# Side chain changes in a minibinder for a Hymenobacter STAS/SEC14 domain protein

The surface this binder covers combines an extended N-terminal stretch with neighboring helices, where small alanines lie among larger aromatic and polar side chains. It belongs to a STAS/SEC14 domain-containing protein from Hymenobacter. All structures and binding outcomes here are computed, not measured.

Target sequence: MLPFPTTVTEAYLTQYRPDLHILILRWLRPQTMPEIQASYAQLLVLSQEYGCARWLLDGRREGPLDLAVTHWLSDFFFPEAVRALAPQRVYMAALSSPARLQQFHSDATVAPAVTRALAPEQPYHTAVFLTEAEALIWLDAQPR

Starting binder: MERYLELAPITKKEFDETLKYLKEKGIKYKIARLPYKDENGEVAYQYFIFFTDEEGKQRVLIVN

Computed backbone of the complex, before any changes:
Amino acid sequence: MLPFPTTVTEAYLTQYRPDLHILILRWLRPQTMPEIQASYAQLLVLSQEYGCARWLLDGRREGPLDLAVTHWLSDFFFPEAVRALAPQRVYMAALSSPARLQQFHSDATVAPAVTRALAPEQPYHTAVFLTEAEALIWLDAQPR
Amino acid sequence: MERYLELAPITKKEFDETLKYLKEKGIKYKIARLPYKDENGEVAYQYFIFFTDEEGKQRVLIVN
């Protein structure tokens, strides 16, 4: 028995693809904030371990975008990842459901934060896709 | 039912005891530290311990 309760990570999975030199993070259902934070923390640990800053982020099974999550990512996690992985550039191919993509355009409460996070001025590069094949093609075009 | 533990304040001693337990059991683990904004608006850090338990399940412990 562990001395303290732990979170079971059946909510998401990670996989390193050495043949593609990418890290995959898949959220298998809607996530809580602690689960989001844990999944990204694990992704960063693995990125450092494998020297890999090329990410496939599969959010097709996630629920609606959460403003608090979006702000935490843009204000804290992504800057930390850029710092920790420098001089590697971070490339993120995000898989989104059609519903979530529509929220980006139709929900004024989240759209500005999402637009800022996707802006090409960021020290990291993000692109959004509906299919895994398109995401992988985009990642293949990015520096190794 | 419980998919995660709410982050509870724990001491450095409790953190160290958890690591000692994992080492004694021969369980491999990874540690991460991530920033967040605390209730006073100041930057603080949250720690994560990742490991696979003896049943083969992926586990995370979240500590401050």
């Amino acid at each position: 028995m562990l001395p303290f309760p732990t979170t079971v990570t059946e909510a998401y999975l990670t996989q390193y693809r050495p043949d593609l030199h990418i890290l995959i993070l898949r959220w298998l259902r809607p996530q809580t904030m602690p689960e989001i934070q844990a999944s990204y923390a694990q992704l960063l640990v693995l990125s450092q371990e494998y020297g890999c800053a090329r990410w496939l982020l599969d959010g097709r099974r996630e629920g609606p975008l959460d403003l608090a999550v979006t702000h935490w990512l843009s204000d804290f996690f992504f800057p930390e990842a850029v710092r920790a992985l420098a001089p590697q550039r971070v490339y993120m191919a995000a898989l989104s459901s059609p519903a979530r993509l529509q929220q980006f355009h139709s929900d004024a409460t989240v759209a500005p934060a999402v637009t800022r996070a996707l802006a090409p001025e960021q020290p990291y590069h993000t692109a959004v896709f509906l299919t895994e094949a398109e995401a992988l093609i985009w990642l293949d075009a990015q520096p190794r | 039912m419980e998919r995660y533990l709410e982050l509870a304040p724990i001491t450095k001693k409790e953190f160290d005891e958890t690591l000692k337990y994992l080492k004694e059991k021969g369980i491999k683990y990874k540690i991460a530290r991530l920033p967040y904004k605390d209730e006073n608006g100041e930057v603080a850090y949250q720690y994560f311990i990742f490991f696979t338990d003896e049943e083969g399940k992926q586990r995370v412990l979240i500590v401050n």

The 64-residue binder lays three strands against the target. The first two face the helices around the target's Ala41 and Trp72, while the third pairs with its backbone at Thr7 and Thr9. Each variant is made from, and compared with, the best design so far, called the baseline.

1. Following V43Y/F50H, how does the binder compare with the baseline? It is predicted to bind far worse, so the starting design stays. In the binder's second strand, Val43 only grazes the target's Phe76, while Phe50 covers the target's Ala38, Ala41 and Gln42. The variant has no reliable pose. Polar histidine may suit the alanine patch poorly, though the tyrosine could also contribute.

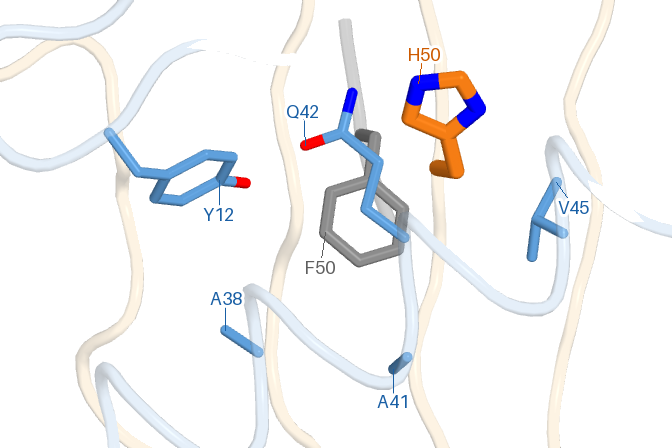
F50H near the target's Ala38, Ala41 and Gln42, with the old side chain gray, the new one orange and target residues blue. In every panel, a dashed line is a polar contact in that particular model; the text goes by what most predictions agree on, which may be fewer bonds.

2. Is the I62M variant a weaker or stronger partner for the target? Apparently neither, by prediction, and it is not kept. In the third strand, methionine rests on the target's Pro34 just as isoleucine does, and the binder's Arg3 picks up the target's Thr9. Either greasy side chain seems adequate against the proline ring.

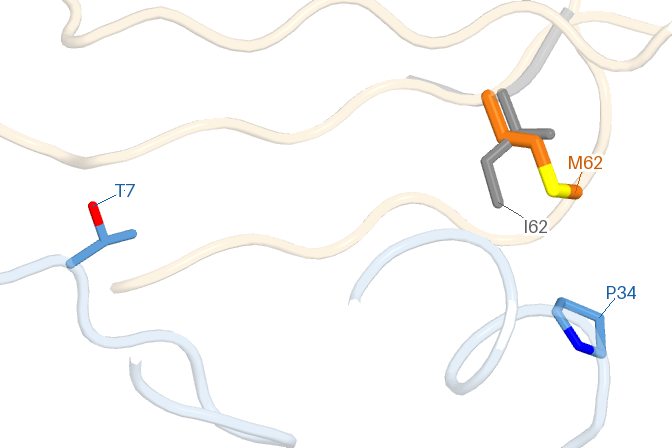
I62M beside the target's Thr7 and Pro34.

3. Is the binder worse after K30R/A32L/Y45E/L61A? Yes, it is expected to bind worse, and the baseline stands. In the binder's first strand, Arg30 preserves lysine's contact with the target's Val45 and salt bridge to Glu49, while Leu32 reaches beyond the target's Ala41 to Leu44. Binder positions 45 and 61 make little contact before or after. The pose shifts, perhaps to accommodate the leucine, but no single mutation can be blamed.

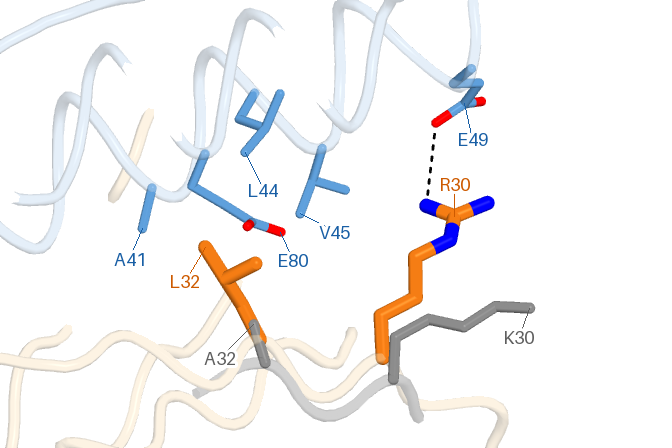
K30R and A32L near the target's Ala41, Leu44, Val45 and Glu49, with the old binder laid onto the new pose.

4. How does V43F compare with the baseline? Predicted binding is worse, and the mutation is dropped. The binder's Val43 hardly reaches the target's Phe76, whereas phenylalanine packs against it. Pairing aromatic rings is often favorable, so this added contact does not explain the decline.

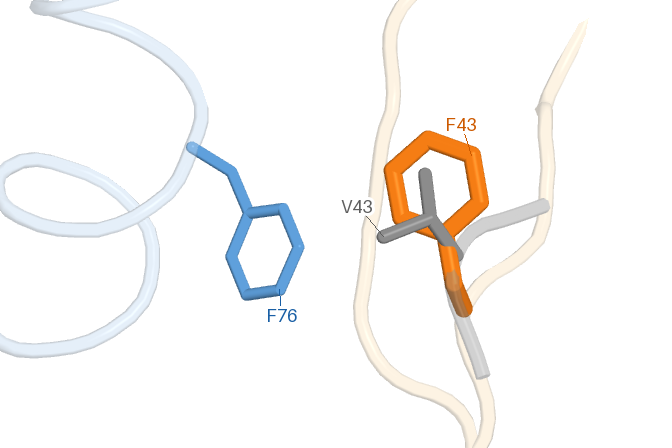
V43F beside the target's Phe76.

5. Does R3Q/F50I make a weaker or stronger partner? Weaker, the prediction suggests, so it is set aside. Binder position 3, in a loop, only brushes the target with either residue. At position 50, isoleucine keeps the target's Gln42 but loses Ala38 and Ala41. A short, branched side chain probably covers that patch less well than a flat ring, although the mutation is not tested alone.

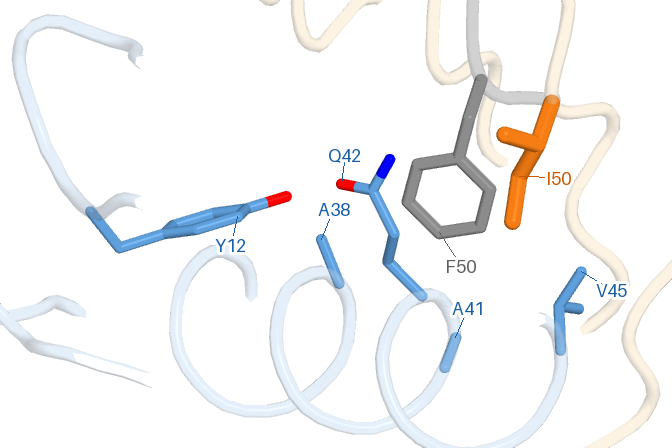
F50I facing the target's Ala38, Ala41 and Gln42.

6. Does binding suffer after L34K/V60N? Yes, it is computed to be far worse, and the baseline is unchanged. The binder's Leu34 nestles among the target's Ala41, Trp72 and Phe77. Its Val60 bonds to the target's Thr7 backbone and touches Thr9 and Ala38. No dependable pose emerges for the variant. Burying lysine's charge in a hydrophobic pocket is a plausible cause, with asparagine's share unknown.

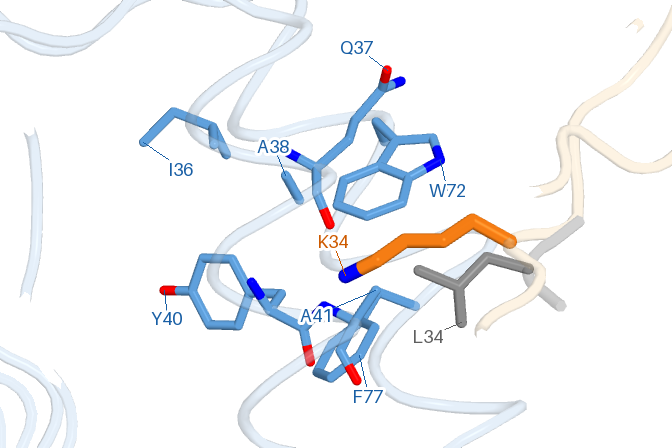
L34K near the target's Ala41, Trp72 and Phe77, with the variant laid onto the earlier pose.

7. With R3N/I31V/P35F/R59L, how does the binder fare? It is predicted to bind far worse and is discarded. The binder's Arg3 and Ile31 are marginal contacts, but its Pro35 makes a backbone hydrogen bond to the target's Trp72 and lies against Phe76 and Glu80. Its Arg59 hydrogen-bonds to the target's Thr6, which a leucine side chain cannot do. That loss or the bulk at position 35 could matter, but the variant gives no trustworthy pose to inspect.

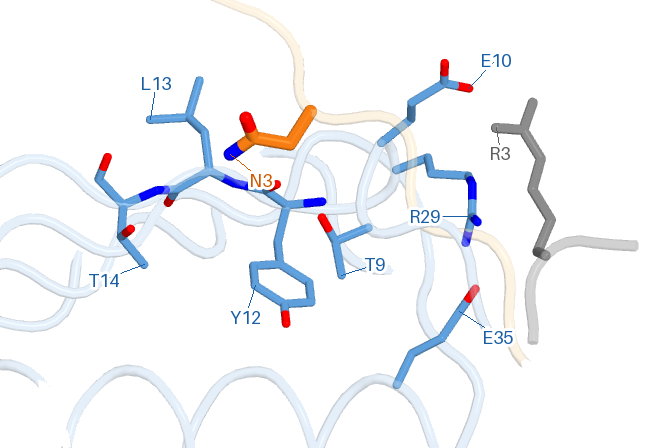
R3N near the target's Thr9, Glu10 and Tyr12, with the variant laid onto the earlier pose.

8. Is L5R/K37R/I49L/L61V a weaker or stronger partner? Stronger, according to the prediction, and it becomes the baseline. In the binder, Arg5 gives up leucine's contact with the target's Pro5, and Arg37 lies on the target's Phe76 as lysine does. Position 49 stays out of contact, and Val61 loses leucine's faint touches. The pose shifts, bringing the binder's Pro9 onto the target's Pro34 and its Glu6 near the target's like-charged Glu10. These contacts offer no clear explanation.

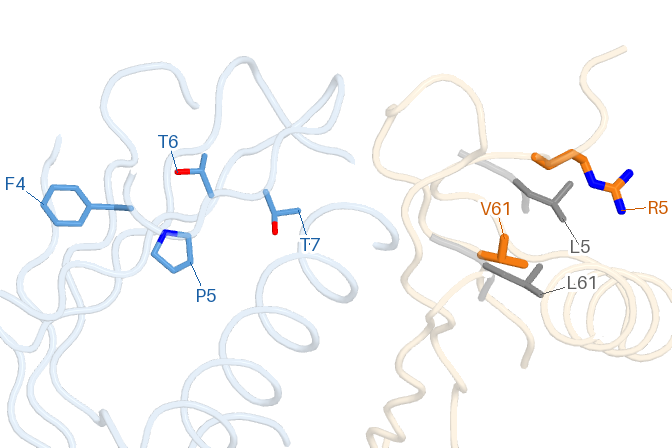
L5R and L61V beside the target's Phe4, Pro5, Thr6 and Thr7.

9. Is the binder worse with P35V/F48L? Yes, predicted binding is far worse, so neither mutation is kept. The binder's Pro35 sits against the target's Trp72 and Phe76, and its Phe48 spans the target's Gln37, Ala38 and Ala41. The variant finds no convincing pose. Leucine may leave the alanine patch underfilled, or branched valine may fit badly at position 35.

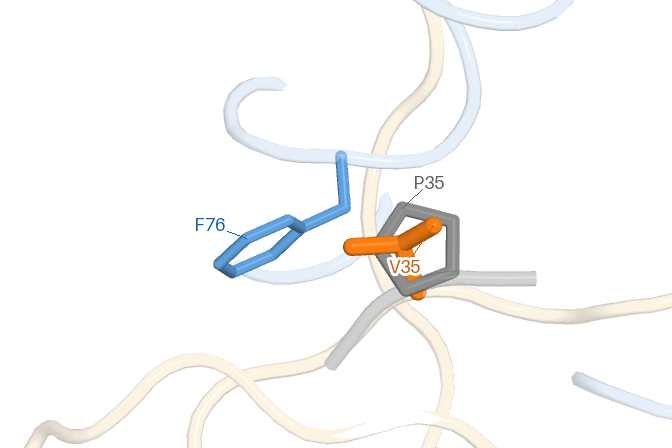
P35V near the target's Phe76, with the variant laid onto the earlier pose.

10. Following V60Q, how does binding compare? It is modeled as comparable, and valine stays. In this baseline, the binder's Val60 only skims the target's Thr9, Tyr12 and Ala38. Glutamine packs on Tyr12 and hydrogen-bonds to it, while the binder's Pro9 leaves the target's Pro34. A new hydrogen bond may earn little when it replaces bonds to water.

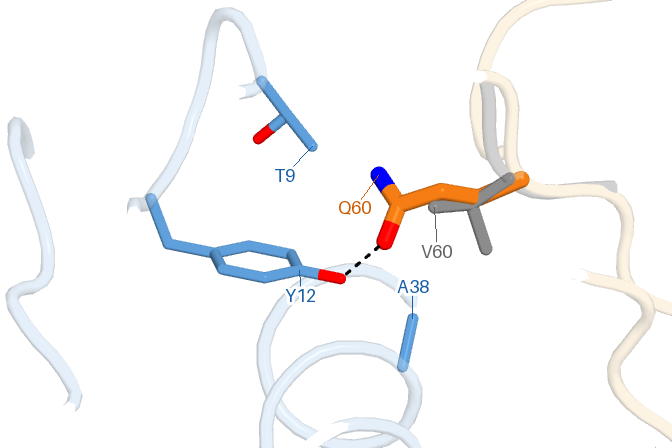
V60Q among the target's Thr9, Tyr12 and Ala38.

11. Is F50H/I62L a weaker or stronger partner? Far weaker, the prediction indicates, and it is not adopted. The binder's Phe50 rests on the target's Ala41 and Gln42, and its Ile62 on the target's Pro34. The variant cannot be placed with confidence. Both F50H variants behave this way, and position 62 tolerates methionine, which points toward the histidine without isolating it.

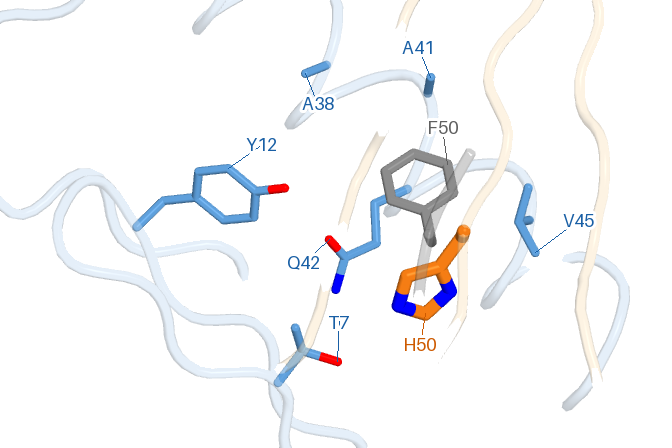
F50H near the target's Ala38, Ala41, Gln42 and Val45.

12. Does F48Y make the binder worse? Yes, it is expected to bind worse, so phenylalanine remains. Tyrosine covers the same target residues, Gln37, Ala38 and Ala41. However, the binder's Gln46 loses its hydrogen bond to the target's Gln37, and its Pro9 and Ile62 come off the target's Pro34. The extra hydroxyl seems to disturb the neighboring fit.

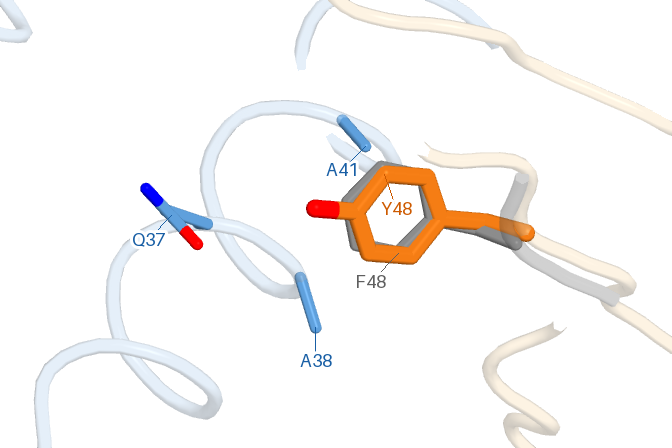
F48Y against the target's Gln37, Ala38 and Ala41.

13. How does Q46L measure up against the baseline? It is predicted to bind better and is carried forward. In the second strand, leucine trades glutamine's hydrogen bond to the target's Gln37 for packing against that residue. The binder's Arg5 also meets the target's Glu10, and its Glu6 no longer sits close to that charge. Nonpolar cover for Gln37's methylene groups, reduced repulsion or both may account for the gain.

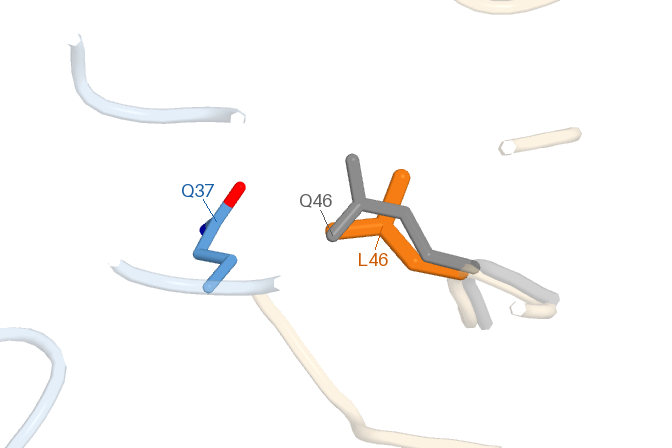
Q46L beside the target's Gln37.

14. Is F50W a weaker or stronger partner? Weaker, by prediction, and the baseline holds. Tryptophan keeps phenylalanine's contacts with the target's Ala41 and Gln42 and adds Val45. But the pose moves, taking the binder's Lys30 off the target's Val45 and its Gln58 off the target's Val8. The larger ring seems to gain ground at its neighbors' expense.

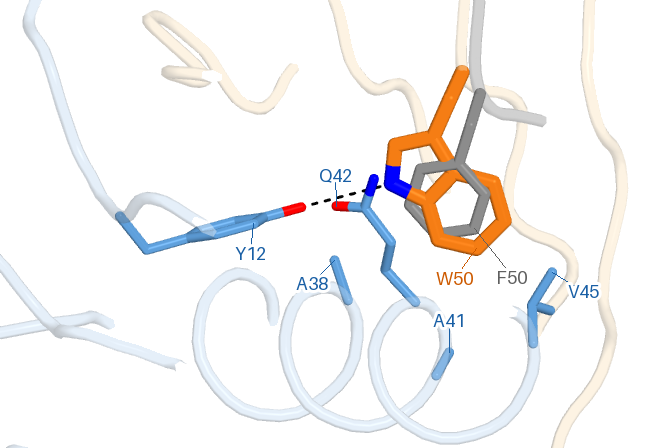
F50W facing the target's Ala41, Gln42 and Val45.

15. Is the binder worse after K30I/L46W? Yes, it is computed to bind far worse, and both mutations are dropped. The binder's Ile30 still touches the target's Val45 but cannot form lysine's salt bridge to Glu49. Its Trp46 hydrogen-bonds to the target's Gln37 in place of leucine's packing. Contacts with the target's Glu10 and Glu80 also disappear. The lost charge pair and the added bulk are both plausible causes.

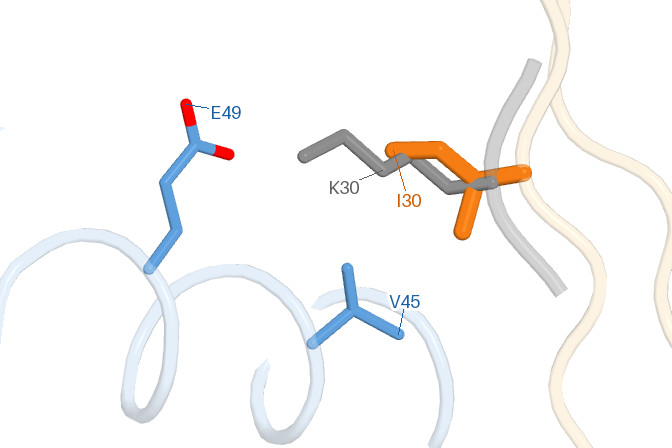
K30I near the target's Val45 and Glu49.

16. Following R3K, how does the binder compare? It is predicted to bind better and becomes the baseline. Neither arginine nor lysine makes a steady target contact from this loop position. The pose shifts and the binder's Arg5 leaves the target's Glu10, so the contacts leave the improvement unexplained.

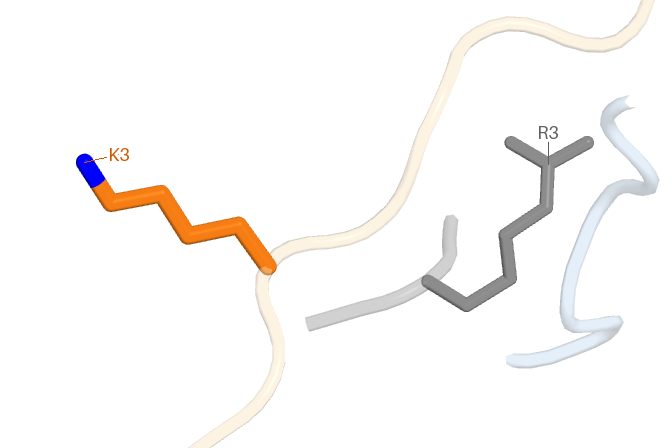
R3K, with the old binder laid onto the new pose and no target residue close enough to draw.

17. Does P35G/R37Y make a weaker or stronger partner? Stronger, the modeling suggests, and both mutations are kept. The binder's Gly35 retains the backbone hydrogen bond to the target's Trp72 while giving up proline's packing on Phe76 and Glu80. Its Tyr37 covers the target's Phe76, as arginine does, and adds Asp75. The binder's Phe50 also reaches the target's Val45. Glycine may give the aromatic ring freedom to settle, but their effects cannot be separated.

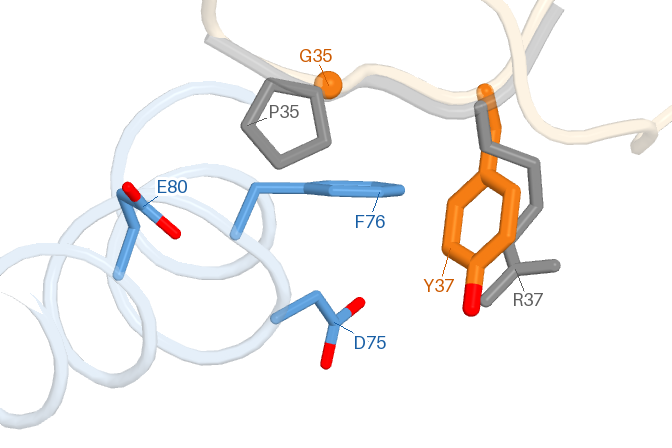
P35G and R37Y beside the target's Asp75, Phe76 and Glu80.

18. Does binding suffer with E6D/Q58M? Yes, it is predicted to be far worse, and the baseline stays. The binder's Asp6 loses glutamate's slight contacts with the target's Thr7 and Thr32. Its Met58 packs on the target's Thr7 and Thr9 but lacks Gln58's hydrogen bonds to Thr9. The binder's Leu7 and Glu14 lose contacts too. Disrupted strand pairing is a likely contributor, though the loop mutation may share the blame.

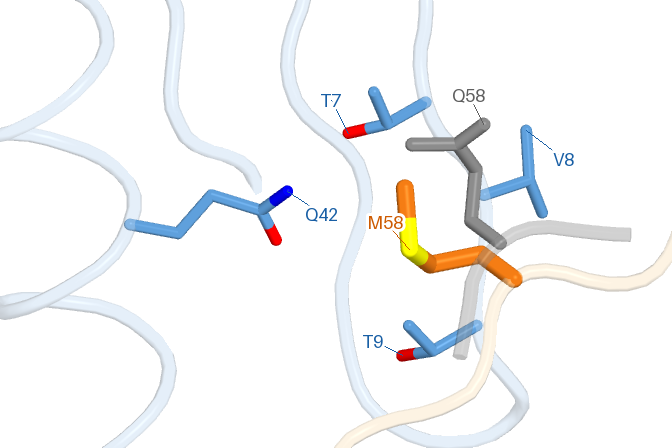
Q58M along the target's Thr7, Val8 and Thr9.

The best design overall is variant 17, which carries R3K/L5R/P35G/K37Y/Q46L/I49L/L61V relative to the start. It is predicted to bind far better than the starting design, with a confidently modeled interface.

Final binder: MEKYRELAPITKKEFDETLKYLKEKGIKYKIARLGYYDENGEVAYLYFLFFTDEEGKQRVVIVN

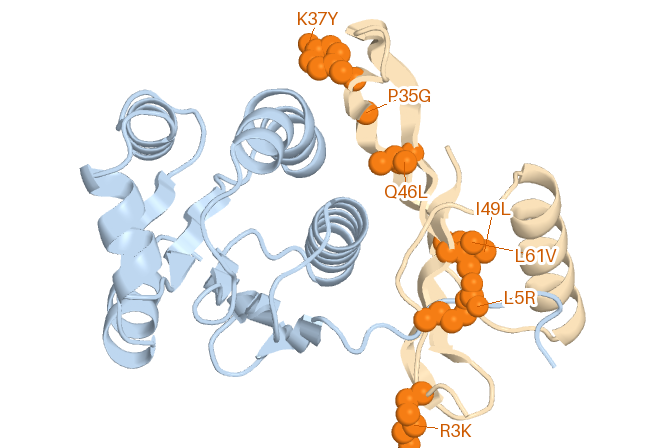
The final complex, with the target pale blue, the binder pale orange and side chains that differ from the start shown as orange spheres.

What does this target want from a binder? The predictions favor a closely fitted hydrophobic center, with phenylalanines at binder positions 48 and 50 over the target helix around Ala41, and leucine at 34 against the target's Trp72 and Phe77. Beside these, they favor leucine at binder position 46 on the target's Gln37, and Gly35 together with Tyr37 along the target's Trp72, Asp75 and Phe76.

Along the target's N-terminal stretch, the predictions favor keeping the hydrogen bonds from the binder's Gln58, Arg59 and Val60 to the target's Thr9, Thr6 and Thr7, respectively. The binder's Tyr21 caps the target's first residues, though no variant tests it. Lysine is the safer choice at binder position 30, even if its salt bridge is not a steady feature of the final model. Positions 60 and 62 allow some variety.

The predictions disfavor tyrosine at binder position 48, tryptophan at 50 and phenylalanine at 43. Less certainly, because they come with other mutations, they argue against histidine or isoleucine at 50, lysine at 34, and valine or phenylalanine at 35. On this surface, an extra contact is no guarantee of better predicted binding.